Side chains at the interface of a minibinder and dimethylmenaquinone methyltransferase

An isoleucine, ringed by side chains from the binder's second and third helices, is the landmark of this site on dimethylmenaquinone methyltransferase from Gammaproteobacteria. The binder is a helical miniprotein of 76 residues. All structures and binding effects here are computed predictions, not measurements.

Target sequence: MTQQREQLVELQRQLQQRLAKVQSDLQSLKEADSAEQAQQRENDEVLQDLAAHLQKELLQLHIALEREAQGKYGVCIACGDDIAAPRLKILPFATHCQHCAH

Starting binder: SPLMRRIKATIDALAKKNARKFGDAGQELDPKFLAWIVYTQLMEQFPDVADSDLDEIVDYTFAMAEKKVDIVKAEQ

Predicted complex (target, then binder):
């Protein structure tokens, strides 16, 4: 549906912006006085983990957009059951029902 | 139920941990984004949660994420 697609596209934009900010912050840490304090390395690890998480979510969101275009949004890729409405409420990019998701 | 109490306690802990972690790393705090992360981490610990419990879990996760974001922003 057009409204669902618009929501997913806006979410994609927001996640891409957040990833770009995280990547910029990581680049700034590399450019500082590089033989750095333990605190700077601790923040670096948090940002690296966050970037990896955002990249994984953007991949899922890309798949969700493709599924939406096929009229299959909200249907589990693995088992074909409907994804529970509360799950889609919290994870709009979910492609698998809770039970197939792992 | 004992399980639901354990789940809600886990949500509280995950929301607090993640809100503090992102705030300390200078990231803008968004309750929706925090709720996604908390829910994903929760489901790794409780993979067999029944669909009938998901409304309560999801509602609690959103509420707790918003609360923890407000607390961290107030401390900044």
């Amino acid at each position: 549906m057009t409204q669902q697609r618009e929501q997913l596209v806006e979410l994609q934009r927001q996640l891409q912006q957040r990833l770009a900010k995280v990547q910029s912050d990581l680049q700034s840490l590399k450019e500082a006085d590089s033989a750095e304090q333990a605190q700077q390395r601790e923040n670096d690890e948090v940002l690296q983990d966050l970037a990896a998480h955002l990249q994984k979510e953007l991949l899922q969101l890309h798949i969700a957009l493709e599924r939406e275009a096929q009229g299959k949004y909200g249907v589990c890729i693995a088992c074909g059951d409907d994804i529970a409405a509360p799950r889609l409420k919290i994870l709009p990019f979910a492609t698998h029902c809770q039970h197939c998701a792992h | 139920s004992p399980l639901m109490r354990r789940i809600k306690a886990t949500i509280d802990a995950l929301a607090k941990k993640n809100a503090r972690k992102f705030g300390d790393a200078g990231q803008e705090l968004d309750p929706k984004f925090l709720a996604w992360i908390v829910y994903t981490q929760l489901m790794e610990q409780f993979p067999d949660v029944a669909d009938s419990d998901l409304d309560e879990i999801v509602d609690y996760t959103f509420a707790m994420a918003e609360k923890k974001v407000d607390i961290v922003k107030a401390e900044q």

Target residues are always labelled as such, and all others belong to the binder. Each candidate is made from the running best, initially the starting binder.

1. Q: Is the V49->T candidate an improvement over the running best? A: No, its predicted binding is on par. In the loop after helix 2, V49 makes a backbone hydrogen bond to target Q98. Threonine only brushes target Q98 and H99, so that bond appears dispensable. The mutation is not kept.

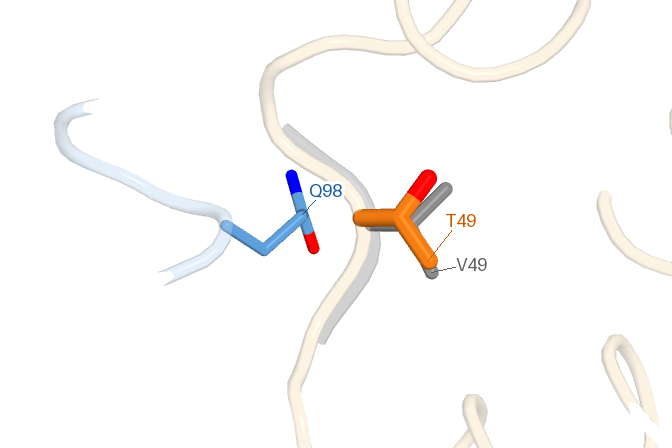
V49->T beside target Q98, with the old side chain gray, the new one orange and the target blue. Dashes in these pictures mark polar contacts in a single prediction; the text follows the consensus of the predictions, so the two can differ.

2. Q: Tighter or looser binding after D51->T + T61->F? A: Looser, by prediction. In helix 3, D51 hydrogen-bonds to target H99, whereas threonine merely grazes target A84. Position 61 rests against target I90 either way. The salt bridge from D59 to target K89 also goes, as do the contacts of V49 and L54 with target Q98. Either the lost carboxylate or the bulky new ring could be responsible.

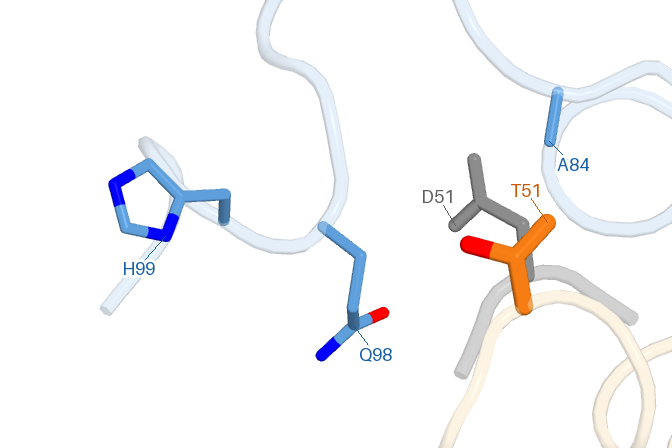
D51->T with target A84, Q98 and H99.

3. Q: Would the F33->D + M43->Y candidate bind less well than the running best? A: Yes, it is expected to bind less well. In helix 2, F33 lies against target L15, R18, L50 and L54. Aspartate forms a salt bridge with the arginine but abandons the leucines. Y43 adds a hydrogen bond to the backbone of target Q98 and packing with target A101. Lost hydrophobic burial plausibly outweighs these gains, though neither mutation is tested alone.

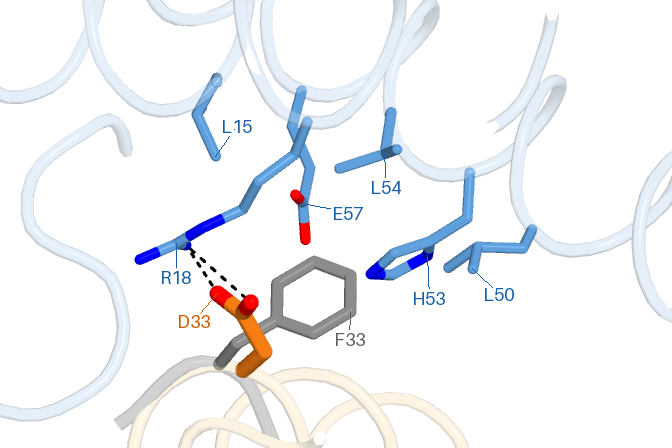
F33->D among target L15, R18, L50 and L54.

4. Q: What is the impact of M43->N on binding strength? A: Predicted strength is essentially unaffected. M43 in helix 2 leans on target Q98, which the shorter asparagine hardly reaches. Y39 gains a hydrogen bond to that glutamine while V49 loses one, so the methionine's packing seems replaceable. The running best stays as it is.

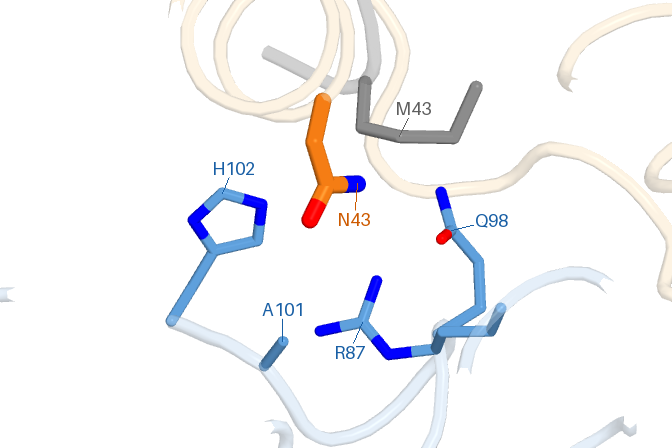
M43->N near target R87, Q98 and A101.

5. Q: Does A35->F damage the interface? A: Yes, predicted binding suffers greatly. A35 in helix 2 sits just within reach of target I90. Phenylalanine may be too large for that space, but this candidate yields no reliable bound structure in which to check the idea.

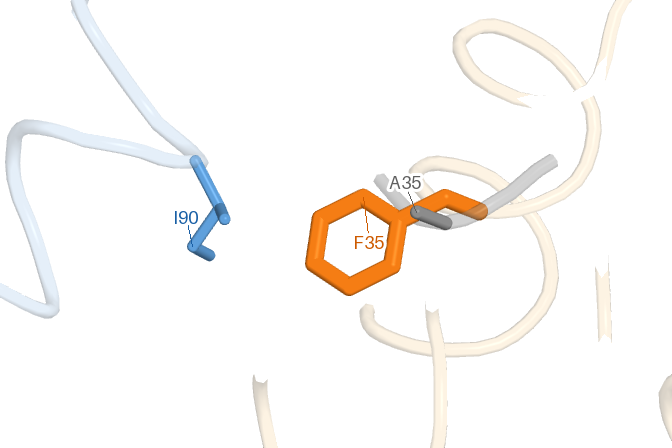
A35->F next to target I90.

6. Q: Does the E28->Q + Y39->S candidate bind less well than the running best? A: Yes, less well in the model. Loop position 28 keeps its backbone hydrogen bond to target R18. In helix 2, Y39 covers target I90 and L91, while serine reaches only the isoleucine. The binder shifts: K21 and A25 leave target V46, and Q27 trades its hydrogen bond with target D25 for bonding to target R18. Losing the ring is a plausible cause, but the lost charge may also matter.

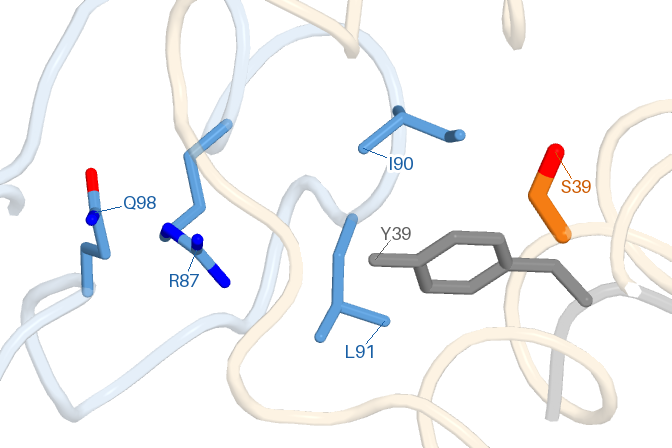
Y39->S with target R87, I90, L91 and Q98.

7. Q: Does L3->R + A50->G improve on the running best? A: No, computed binding is about level. Position 3 in helix 1 makes no lasting target contact as either residue, and glycine at loop position 50 gives up only a glancing touch on target Q98. Neither position seems to contribute much, and neither mutation is kept.

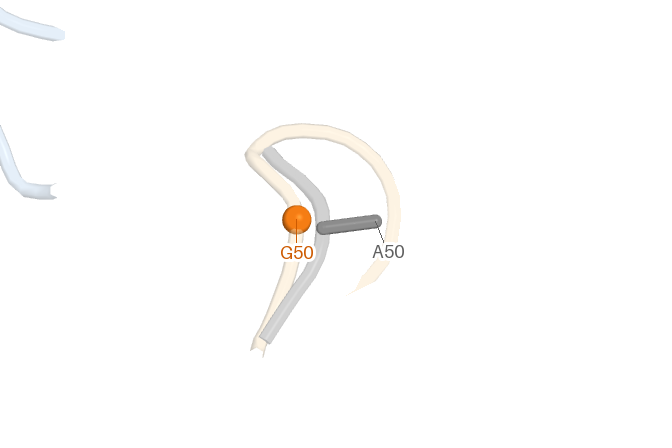
A50->G, with no target residue near enough to draw.

8. Q: Tighter or looser binding after A25->T? A: Tighter, the prediction says. In helix 1, A25 meets target V46 and L47, and threonine extends that packing to target N43. In the adjoining loop, G26 gains a backbone hydrogen bond to target K21, and E28 gains a salt bridge with target R18. A side chain with both a methyl and a hydroxyl may suit this partly polar patch. This candidate becomes the running best.

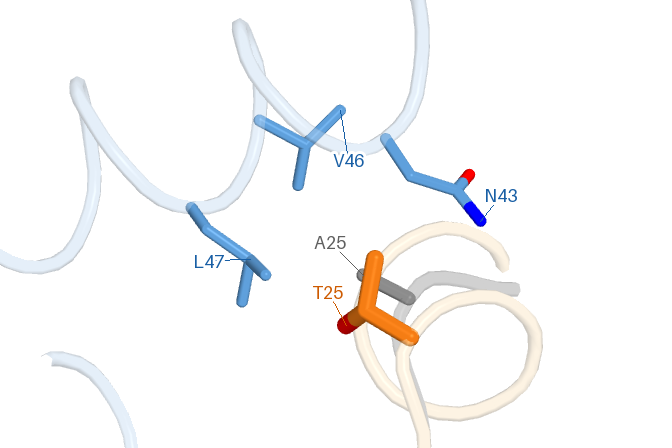
A25->T against target N43, V46 and L47.

9. Q: Would the I37->L candidate bind less well than the running best? A: No, it is expected to bind about as well. Both isomers reach from helix 2 to target H53, suggesting that the branching matters little. The salt bridge from E28 to target R18 disappears without evident cost. I37 stays.

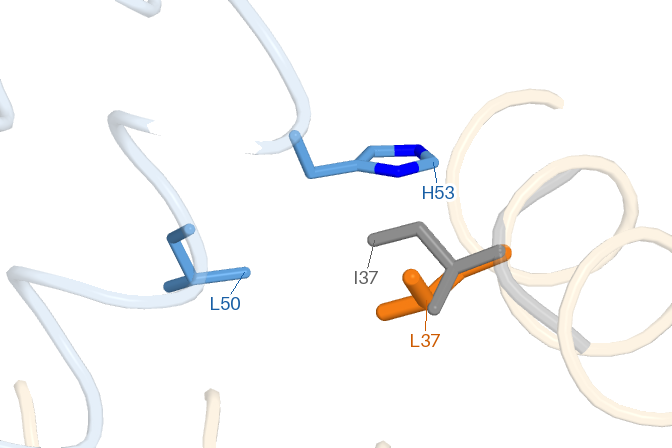
I37->L beside target L50 and H53.

10. Q: How does F62->Y affect binding strength? A: Predicted strength decreases. From helix 3, either ring lies against target K89 and I90, and tyrosine adds a hydrogen bond to the backbone of target K89. However, A35 loses its packing with target I90. Accommodating the hydroxyl may disturb the nonpolar fit by more than the new bond repays.

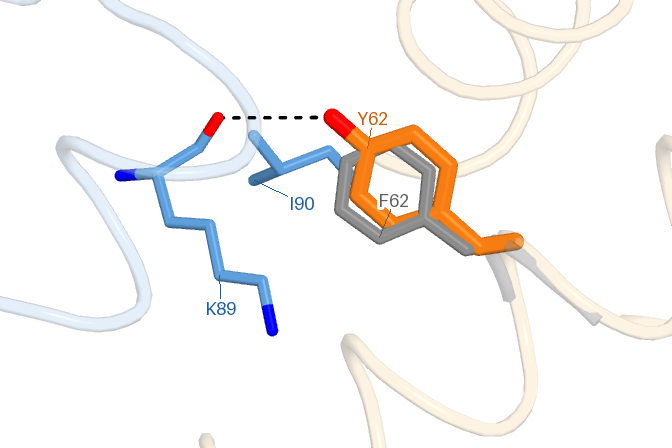
F62->Y with target K89 and I90.

11. Q: Does T25->V harm the interface? A: Yes, modelled binding suffers. Valine resembles threonine in shape and still contacts target N43, V46 and L47. Yet G26 loses its hydrogen bond to target K21, and E28 its salt bridge with target R18. Since candidate 9 sheds that bridge harmlessly, the threonine hydroxyl may matter mainly by helping to position the neighboring backbone.

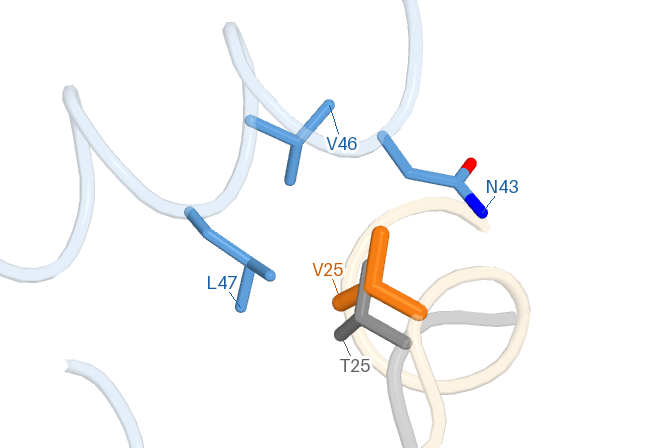
T25->V against target N43, V46 and L47.

12. Q: Does the Y39->M candidate bind less well than the running best? A: Yes, far less well by prediction. Methionine keeps contact with target I90 but lacks tyrosine's packing with target L91 and its hydrogen bond to target Q98. Elsewhere G26, F33 and A35 lose contacts, while W36 and T40 gain them around target E57. As candidate 6 also suggests, a rigid ring with a polar tip seems to help seat helix 2.

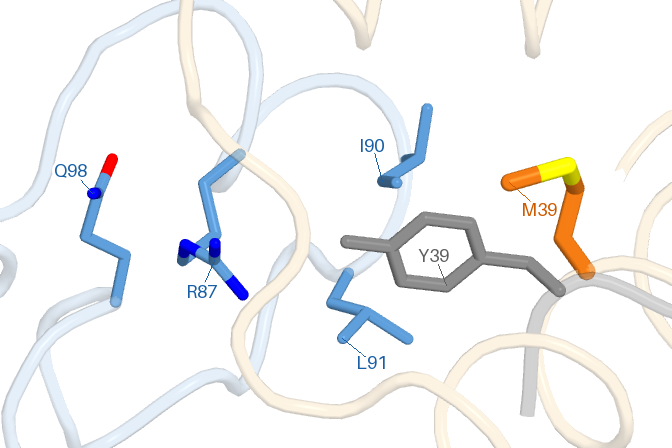
Y39->M among target R87, I90, L91 and Q98.

13. Q: Is the D30->K + D51->Y candidate an improvement over the running best? A: No, it is a large predicted step backward. In the running best, loop residue D30 only skims target R18, and D51 only skims target A84. Neither replacement holds a contact. The binder shifts, and T25, G26 and E28 lose the contacts gained in candidate 8. Lysine might repel target R18, but such faint starting contacts do not explain the size of the drop.

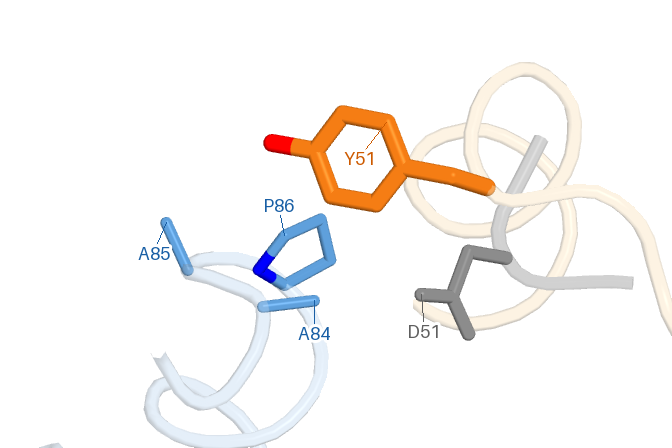
D51->Y near target A84, A85 and P86.

14. Q: Tighter or looser binding after Y60->F + I71->K? A: Neither, really, in the model. These helix 3 positions have no persistent target contact before or after, which probably explains their tolerance. F33 picks up target H53, and E28 loses its salt bridge. The running best is unchanged.

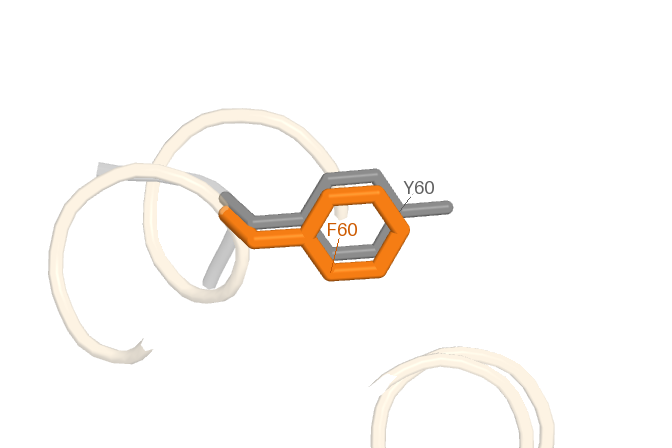
Y60->F, with no target residue close enough to show.

15. Q: Would the D24->N + W36->S candidate bind less well than the running best? A: No, it is predicted to bind better. Position 24 in helix 1 grazes target N43 as either residue. In helix 2, W36 nestles among target L11, L15, I90, L91 and F93 and hydrogen-bonds to the backbone of target I90. Serine only brushes target E57, I90 and L91, while F33 gains packing with target H53. The contacts do not readily explain the improvement. Removing the indole might let the helix settle, or removing the charge at 24 might help. Both mutations enter the running best.

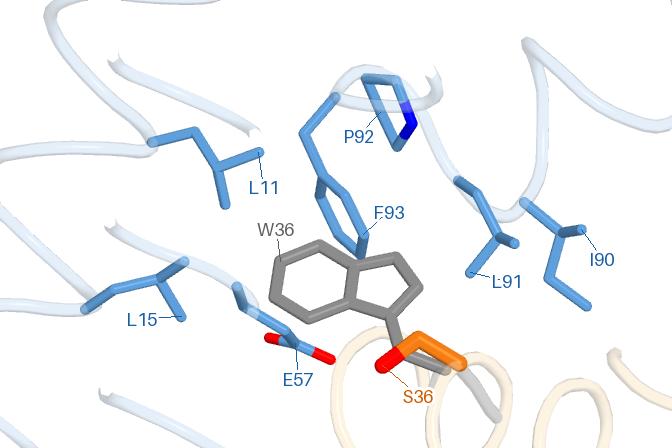
W36->S with target L11, L15, E57, I90, L91 and F93.

16. Q: What does A35->I + Y39->M do to binding strength? A: Computed strength falls sharply. Position 35 still meets target I90, but methionine again forfeits the contacts with target L91 and Q98, and F33 leaves target L15. New contacts, including a salt bridge from K21 to target D49, apparently cannot compensate. Y39->M alone gives a large predicted loss in candidate 12, so the effect of A35->I remains unclear.

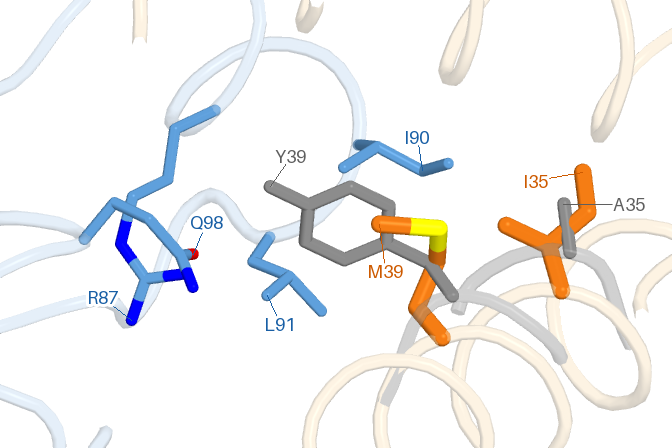
A35->I + Y39->M with target R87, I90, L91 and Q98.

The best design overall is candidate 15, which carries D24->N + A25->T + W36->S and is predicted to bind far better than the start.

Final binder: SPLMRRIKATIDALAKKNARKFGNTGQELDPKFLASIVYTQLMEQFPDVADSDLDEIVDYTFAMAEKKVDIVKAEQ

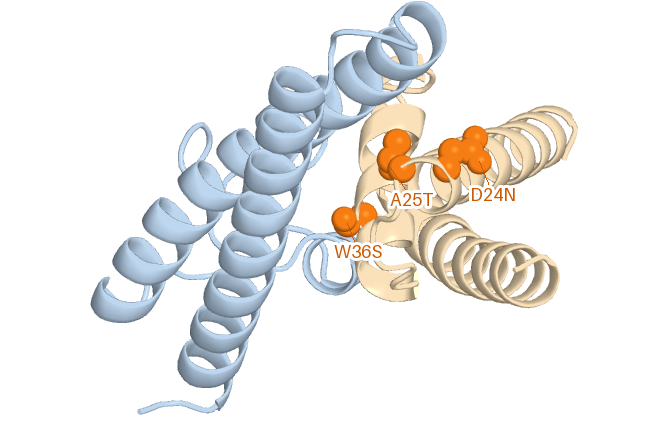
The final complex, with the target pale blue, the binder pale orange and the side chains that differ from the start as orange spheres.

The predictions favor a binder that surrounds target I90 with A35, Y39, V58, T61 and F62. Tyrosine is preferred at 39, where it also reaches target L91 and Q98, along with a small residue at 35 and phenylalanine at 62. Across the rest of the site, they favor threonine at 25 against target N43, V46 and L47. Paired mutations give less certain support to a hydrophobic ring at 33 among the target's leucines, aspartate at 51 near target H99, and serine at 36 together with asparagine at 24.

The predictions disfavor a large ring at 35, methionine at 39, an added hydroxyl at 62 and valine in place of threonine at 25. They do not reliably reward extra contacts at one position, so a side chain is best judged by how the whole interface settles around it.